# A nanobody against a DUF721 domain-containing protein

The surface this nanobody covers on its target, a DUF721 domain-containing protein from Aureispira, is mostly helical, with hydrophobic side chains lying among polar and charged ones. All structures and binding outcomes here come from computer prediction, not measurement.

Target sequence: MGFDIERENKKLRYRRTNDAPVGSVILRMLKAYGIEDKYFEARAKQLWHETMGPTISGYTQNIYVKNRKLYITISSASLRQEISYSKEKIRTFINEGIGQDFIKAVMIW

Starting nanobody: QVQLVESGGGLVQAGDSLRLSCAASGRFFSSFAMGWFRQALGKEREFVAVISASGGSTYYTDSVKGRFTISRDNAKNTVYLQMNSLKPEDTAVYYCARAANILIDLSPDPSGYAYWGQGTQVTVSS

Here is the predicted structure of the unmutated complex.
Amino acid sequence: MGFDIERENKKLRYRRTNDAPVGSVILRMLKAYGIEDKYFEARAKQLWHETMGPTISGYTQNIYVKNRKLYITISSASLRQEISYSKEKIRTFINEGIGQDFIKAVMIW
Amino acid sequence: QVQLVESGGGLVQAGDSLRLSCAASGRFFSSFAMGWFRQALGKEREFVAVISASGGSTYYTDSVKGRFTISRDNAKNTVYLQMNSLKPEDTAVYYCARAANILIDLSPDPSGYAYWGQGTQVTVSS
């Protein structure tokens, strides 16, 4: 699948016309193409590494989205336990940063 | 990309009040706890006050409890320190700081903060 979601997203943002918000057009296209999880996964990954600081970023092994759940794998057991108390704060923050209440739950392993 | 600019410092008399402001740039101000620290000449930087991201919780060092009030306006990306009943020992450069990540809440430890302002001088004369 050679679909470049970031490239397509940039094209749509440059075509701001009429009354419809650019975000709603993009969301309909993402849903129609079945790529919502991948699009928001890329956004969540970028946001996480930009805002969690080098220590947490360095212990983060993987970030992925499946069925609107955000999975974050943390290599440190003590850090994983600490982060697990903040799942809702993480969910709310990520959804705010991506501009849509898309992530339904955060899973820490 | 996060910049913090303090203002409102000055020279005042003991017993006076002063309000410091800290304007923050950058995204996600409302997601991070914010703190005030101070450093008197020849001393280490010390914790003064911290406010949670939502503004619902605060914590103060003992020497300022009841006299200082930290607050924030997330719509204006600004945190405040209202300083009442000022004493000469409150004389210091006051620094605004933003928590290093969204998981740090009410931390009095400077190592929990990643961004710092340039500081504003508060001088309290007898």
């Amino acid at each position: 699948m050679g679909f470049d979601i970031e490239r397509e997203n940039k094209k749509l943002r440059y075509r701001r016309t009429n009354d419809a918000p650019v975000g709603s057009v993009i969301l309909r296209m993402l849903k129609a193409y079945g790529i919502e999880d991948k699009y928001f996964e890329a956004r969540a990954k970028q946001l996480w590494h930009e805002t969690m600081g080098p220590t947490i970023s360095g212990y983060t092994q993987n970030i992925y989205v499946k069925n609107r759940k955000l999975y974050i794998t943390i290599s440190s057991a003590s850090l994983r336990q600490e982060i697990s108390y903040s799942k809702e704060k993480i969910r709310t923050f990520i959804n705010e940063g991506i501009g849509q209440d898309f992530i339904k739950a955060v899973m820490i392993w | 990309q996060v910049q913090l600019v303090e203002s409102g410092g000055g020279l005042v008399q003991a017993g006076d009040s002063l309000r410091l402001s800290c304007a923050a740039s950058g995204r996600f101000f409302s997601s991070f706890a914010m703190g005030w620290f101070r450093q008197a000449l020849g001393k280490e930087r010390e914790f003064v006050a911290v406010i949670s991201a939502s503004g619902g919780s605060t914590y103060y060092t003992d020497s300022v409890k009841g006299r200082f009030t930290i607050s924030r306006d997330n719509a204006k990306n600004t945190v405040y320190l209202q300083m009442n009943s000022l004493k000469p020992e409150d004389t210091a450069v006051y620094y605004c700081a933003r928590a290093a990540n969204i998981l740090i809440d009410l931390s009095p430890d400077p190592s929990g903060y990643a961004y710092w302002g340039q500081g504003t001088q508060v001088t309290v004369s007898s």

Numbering runs sequentially along each chain, without an antibody scheme. Initially, the binder's CDR1 loop lies against the target's Leu47, Phe93 and Gly97, while its CDR3 loop meets Met52, Ile83, Lys89, Ile90 and Phe93. Each variant is made from the best design so far and compared with it.

## The loops around the target's Phe93 and Met52

If you try S31T in CDR1 with I102L in CDR3, what predicted effect on binding would you anticipate?

Result: A decline. The binder's Ser31 and Ile102 both ordinarily touch the target's Phe93, and Ile102 also packs against Met52 and hydrogen-bonds to Lys89 through its backbone. The variant has no reliable pose, so its contacts cannot explain the decline.

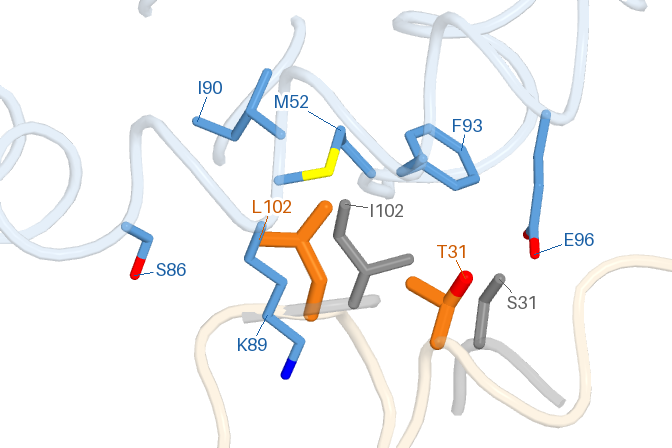
S31T and I102L near the target's Met52, Lys89 and Phe93, with old side chains gray, new ones orange and target residues blue. Here and below, any dashes link polar atoms that lie close in one sampled model; the description keeps to bonds found in a majority of the models.

Does R27K in CDR1, paired with I102L, improve predicted binding, or is it a liability?

Result: The pair is a liability. The binder's Arg27 hydrogen-bonds to the backbone of the target's Gly97; lysine keeps the charge but offers fewer bonding geometries. The pose becomes uncertain. I102L, shared with the previous variant, is a suspect but is not isolated.

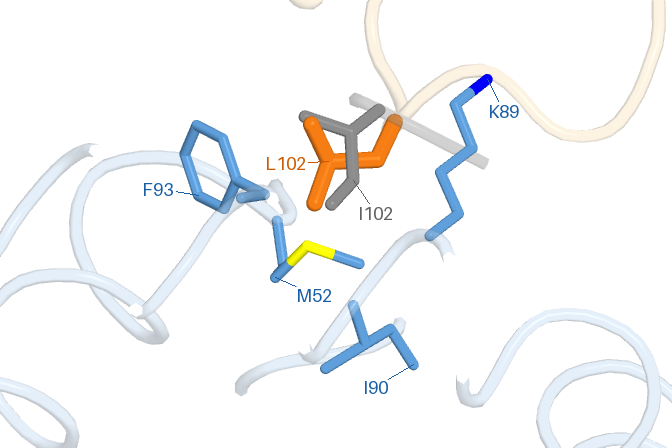
I102L, overlaid on the earlier design's pose, near the target's Met52, Lys89 and Phe93.

Does predicted binding rise after N101R in CDR3?

Result: No, it falls. The binder's Asn101 rests on the target's Met52 and hydrogen-bonds to its backbone. Arginine yields no dependable placement, perhaps because it is too long for this close approach.

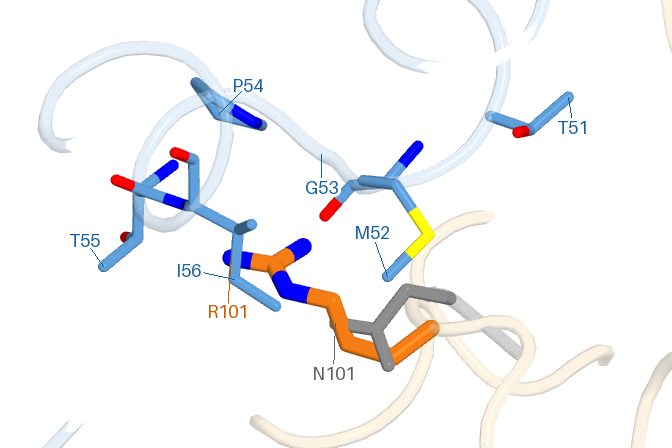
N101R, overlaid on the earlier design's pose, near the target's Met52, Gly53 and Ile56.

## CDR1 and the helix carrying the target's Thr51

What happens to predicted binding in the variant with F28E and S31E?

Result: It likely drops sharply, and no clear pose emerges. The binder's Phe28 packs against the target's Leu47, Phe93 and Gly97, and Ser31 against Phe93. Glutamates plausibly suit this oily patch poorly, especially with the target's Glu96 nearby.

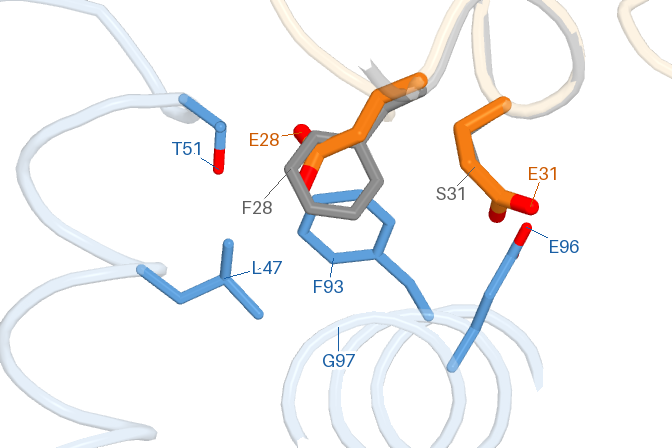
F28E and S31E, overlaid on the earlier design's pose, near the target's Leu47, Phe93 and Glu96.

Does F28Y undermine the modelled binding of the best design so far?

Result: No, it builds on it. The ring keeps the target's Leu47, trades Phe93 and Gly97 for Thr51, and gains a hydrogen bond to Glu50. The binder's Ile102 also gains a backbone-to-backbone bond with Thr51. Tyrosine's hydroxyl seems well suited to the patch's polar edge, and F28Y is carried forward.

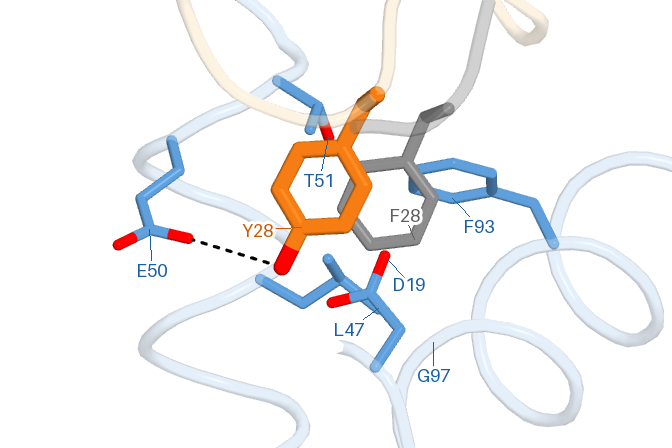
F28Y near the target's Leu47, Glu50, Thr51 and Phe93.

Suppose you try R27K with Y28V: what would you expect the prediction to show?

Result: A large decline, with no trustworthy pose. In the best design so far, Arg27 forms a salt bridge with the target's Glu50, and Tyr28 hydrogen-bonds to it. Valine has neither ring nor hydroxyl, a plausible cause, though lysine may contribute.

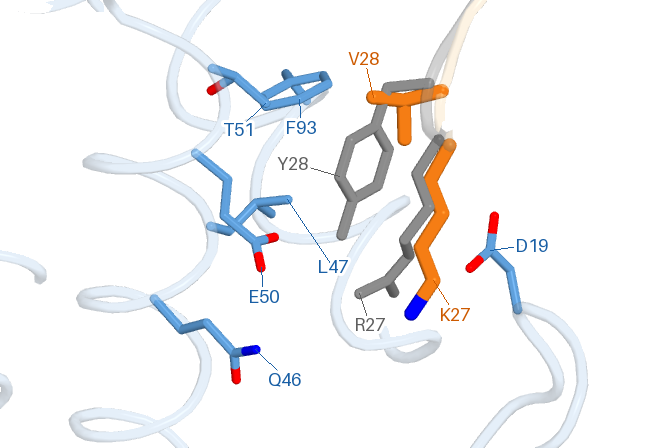
R27K and Y28V, overlaid on the earlier design's pose, near the target's Leu47, Glu50 and Thr51.

Is F32N an improvement or a liability for predicted binding?

Result: A severe liability. The binder's Phe32 packs against the target's Thr51, and with asparagine the complex cannot be placed reliably. The small amide probably cannot replace the ring's broad surface.

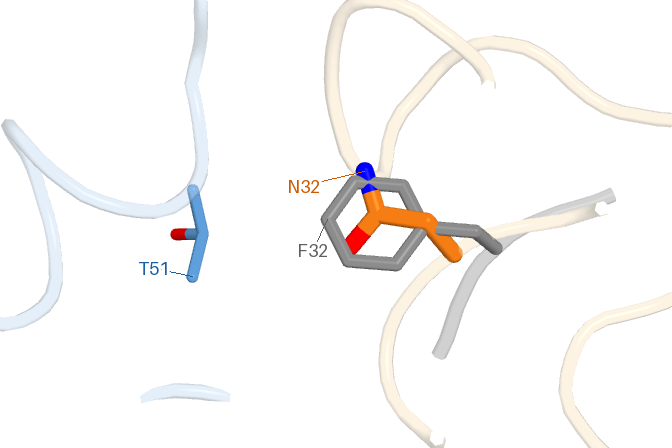
F32N beside the target's Thr51.

Is binding predicted to rise after F32Y with A33V?

Result: Yes, it rises. Tyr32 keeps the packing on the target's Thr51 and adds a hydrogen bond to its backbone, while binder position 33 makes no lasting contact before or after. The binder's Asp105 gains a salt bridge with the target's Lys89, as Ile102 loses its bond to that residue. The hydroxyl is an appealing explanation, but valine could act indirectly. Both substitutions are kept.

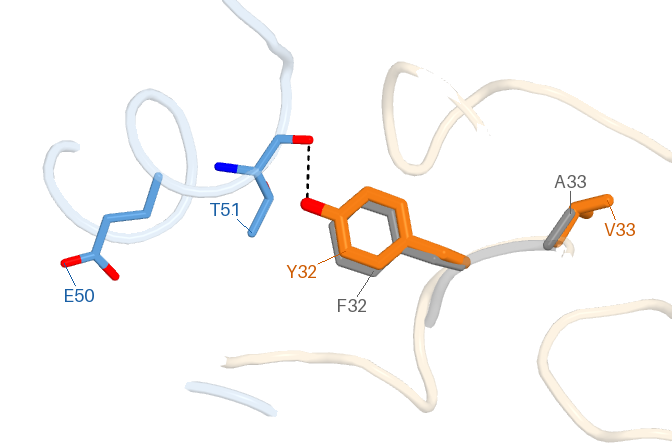
F32Y and A33V near the target's Glu50 and Thr51.

## CDR3 and the patch around the target's Ile90

What happens to modelled binding in the I104V variant?

Result: It likely stays put. The binder's Ile104 only grazes the target's Lys89, as does valine, so the missing carbon apparently matters little. Ile104 remains.

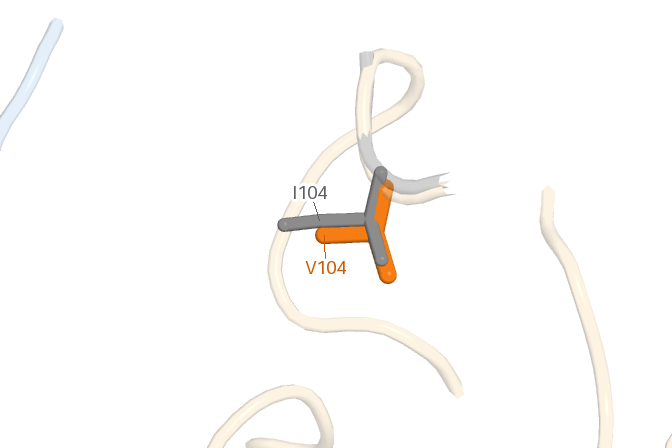
I104V, with no target residue close enough to be drawn.

Does Y28F with L103I undermine the binding predicted for the best design so far?

Result: Yes, it does. The binder's Phe28 retains the packing but loses the hydrogen bond to the target's Glu50. Ile103 keeps leucine's contacts with the target's Met52, Ile83 and Ile90 and adds Ser86. Elsewhere, the binder's Arg27 gains packing on Glu50, but the bonds from Ile102 to Thr51 and Asp105 to Lys89 disappear. The decline fits a useful hydroxyl at 28, although L103I may share responsibility.

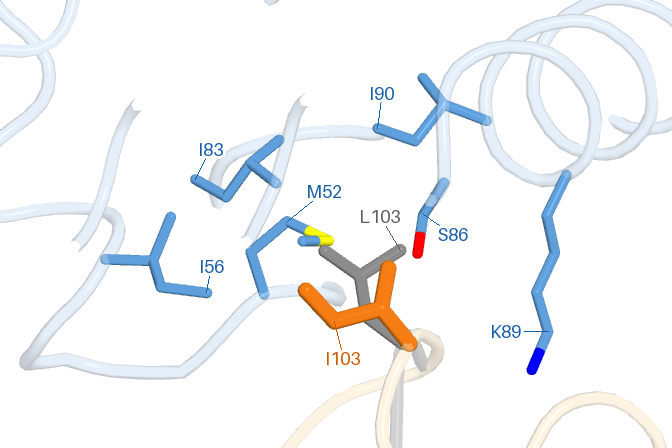
L103I near the target's Met52, Ile83, Ser86 and Ile90.

What predicted outcome would you anticipate from I102W with L103F?

Result: A steep decline, leaving the pose unresolved. The binder's Ile102 and Leu103 both pack against the target's Met52, with Phe93 beside the former and Ile83 and Ile90 beside the latter. Aromatic replacements are still hydrophobic, but together they may be too bulky.

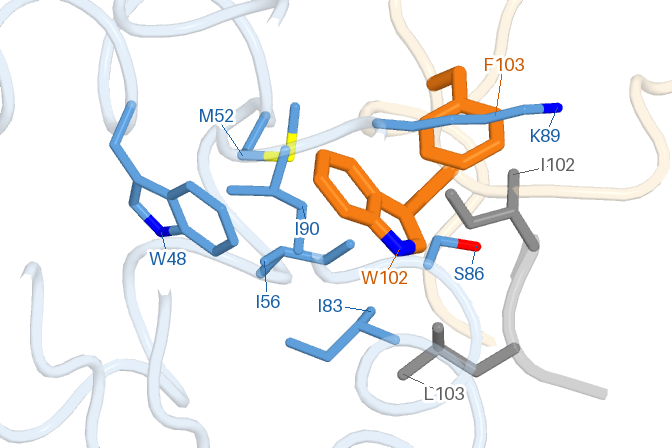
I102W and L103F near the target's Trp48, Met52, Ile83 and Ile90.

Does N101Y with L103S help predicted binding, or hurt it?

Result: It hurts badly, and no convincing pose forms. The binder's Asn101 now packs against the target's Met52 and Ile56. Tyrosine may crowd that spot, as arginine may have, while serine gives up Leu103's hydrophobic reach. Their effects cannot be separated.

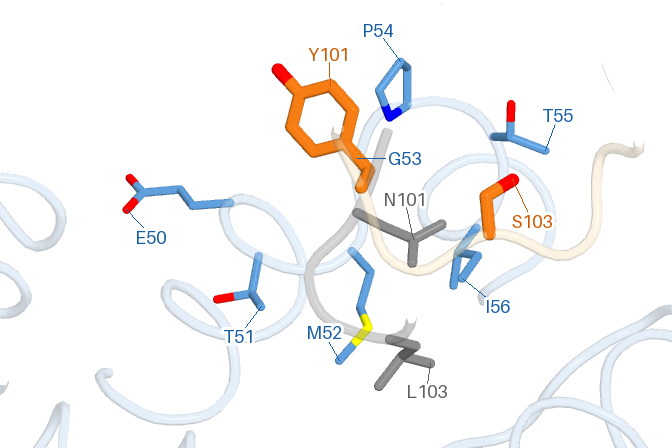
N101Y and L103S near the target's Thr51, Met52 and Ile56.

## The hydrophobic center and its charged rim

Does computed binding rise after S31R in CDR1 with G112S in CDR3?

Result: Yes, it rises. Arg31 keeps serine's contact with the target's Phe93 and adds a salt bridge to Glu96, its long chain bringing a complementary charge within reach. Binder position 112 has no persistent target contact either way. The binder's Ile102 regains its bond to Lys89, while Tyr32 loses its packing on Thr51. Arginine is the likelier contributor, though untested alone, and both substitutions are carried forward.

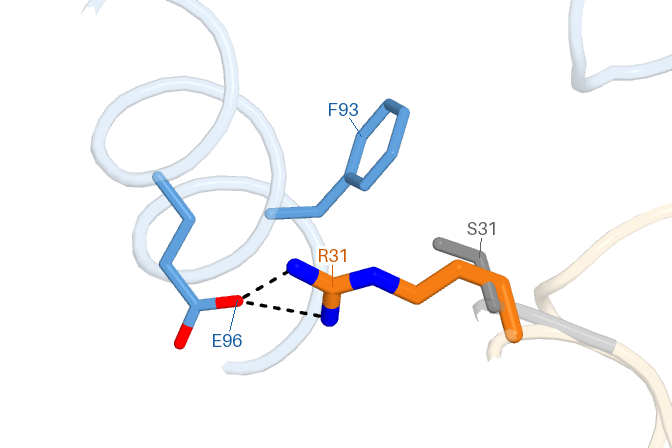
S31R near the target's Phe93 and Glu96.

What becomes of predicted binding with L103E and I104T?

Result: It likely falls a long way, with no settled pose. The binder's Leu103 sits against the target's Met52, Ile83, Ser86 and Ile90, where burying a charge should be costly. Since Ile104 only brushes Lys89, glutamate is the stronger suspect.

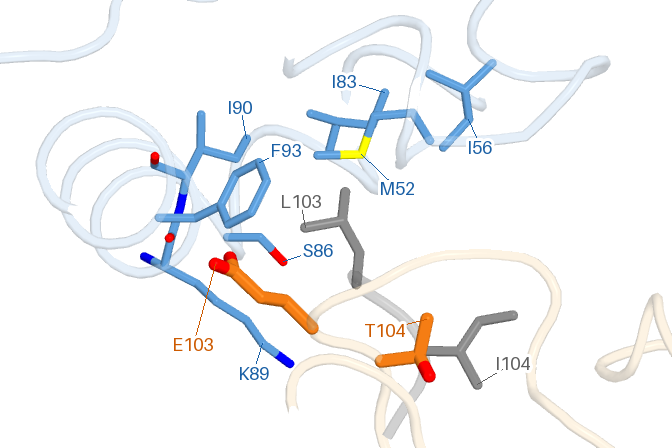
L103E and I104T, overlaid on the earlier design's pose, near the target's Met52, Ile83 and Ile90.

Does I102L with D105Y undermine the modelled binding of the best design so far?

Result: Yes, greatly. Leu102 keeps isoleucine's packing and its bond to the target's Lys89, but loses the backbone bond with Thr51. Tyr105 gives up the salt bridge to Lys89 and finds no stable partner. The binder's Leu103 also loses Ile83 and Ser86, although Tyr32 regains its Thr51 packing. Either substitution could be loosening CDR3.

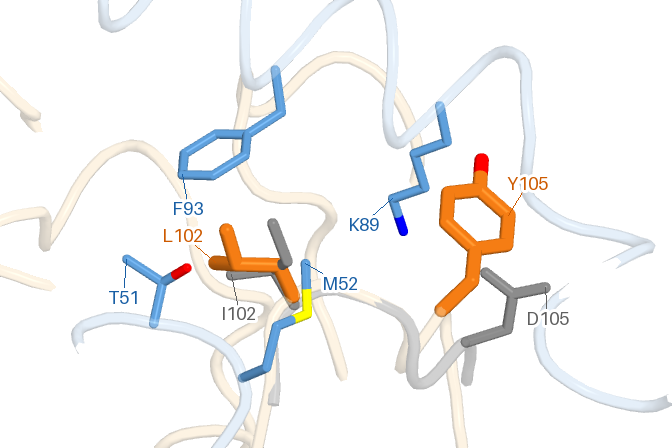
I102L and D105Y near the target's Thr51, Met52, Lys89 and Phe93.

If you combine I102L with L103E, what would you expect of predicted binding?

Result: A large decline, without a credible pose. The binder's Ile102 and Leu103 normally cover the patch around the target's Met52. Reshaping one and charging the other plausibly disrupts that fit, and each substitution has already appeared in poorer variants.

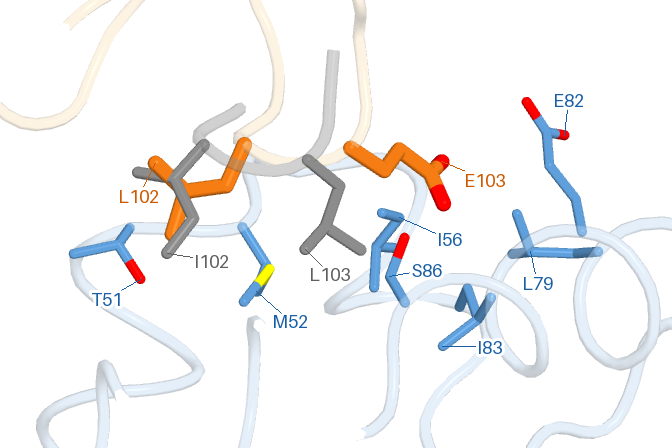
I102L and L103E, overlaid on the earlier design's pose, near the target's Thr51, Met52 and Ile83.

## What this surface wants

The best design overall carries F28Y, S31R, F32Y, A33V and G112S. Its predicted binding is far better than the starting design's, with moderate confidence in the modelled interface.

Final nanobody: QVQLVESGGGLVQAGDSLRLSCAASGRYFSRYVMGWFRQALGKEREFVAVISASGGSTYYTDSVKGRFTISRDNAKNTVYLQMNSLKPEDTAVYYCARAANILIDLSPDPSSYAYWGQGTQVTVSS

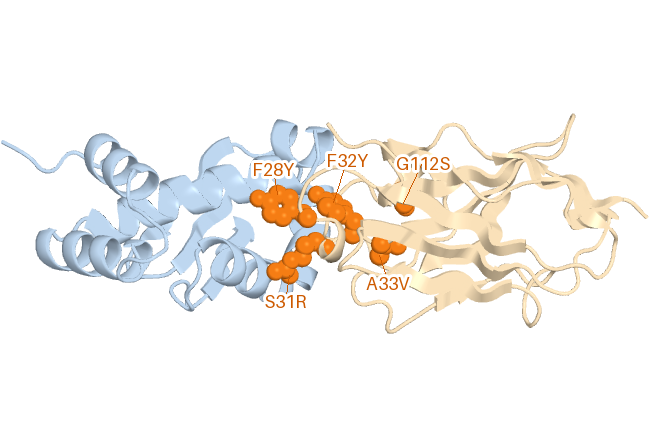
The final complex, with the target pale blue, the binder pale orange and side chains that differ from the start as orange spheres.

In CDR3, the predictions favor the binder's Ile102 and Leu103, aliphatic side chains covering the target's Met52, Ile83, Ile90 and Phe93, with compact Asn101 beside Met52 and Ile56. In CDR1, they favor tyrosines at 28 and 32, whose hydroxyls can reach the target's Glu50 and the Thr51 backbone. At the rim, they favor complementary charges: the binder's Arg31 against Glu96 and Asp105 against Lys89.

They argue against removing the rings at binder positions 28 and 32, enlarging 101, or making 103 polar or charged. Every variant altering 102 or 103 fares worse, even with a close isomer, although always alongside another substitution. Position 104, at the fringe, tolerates valine.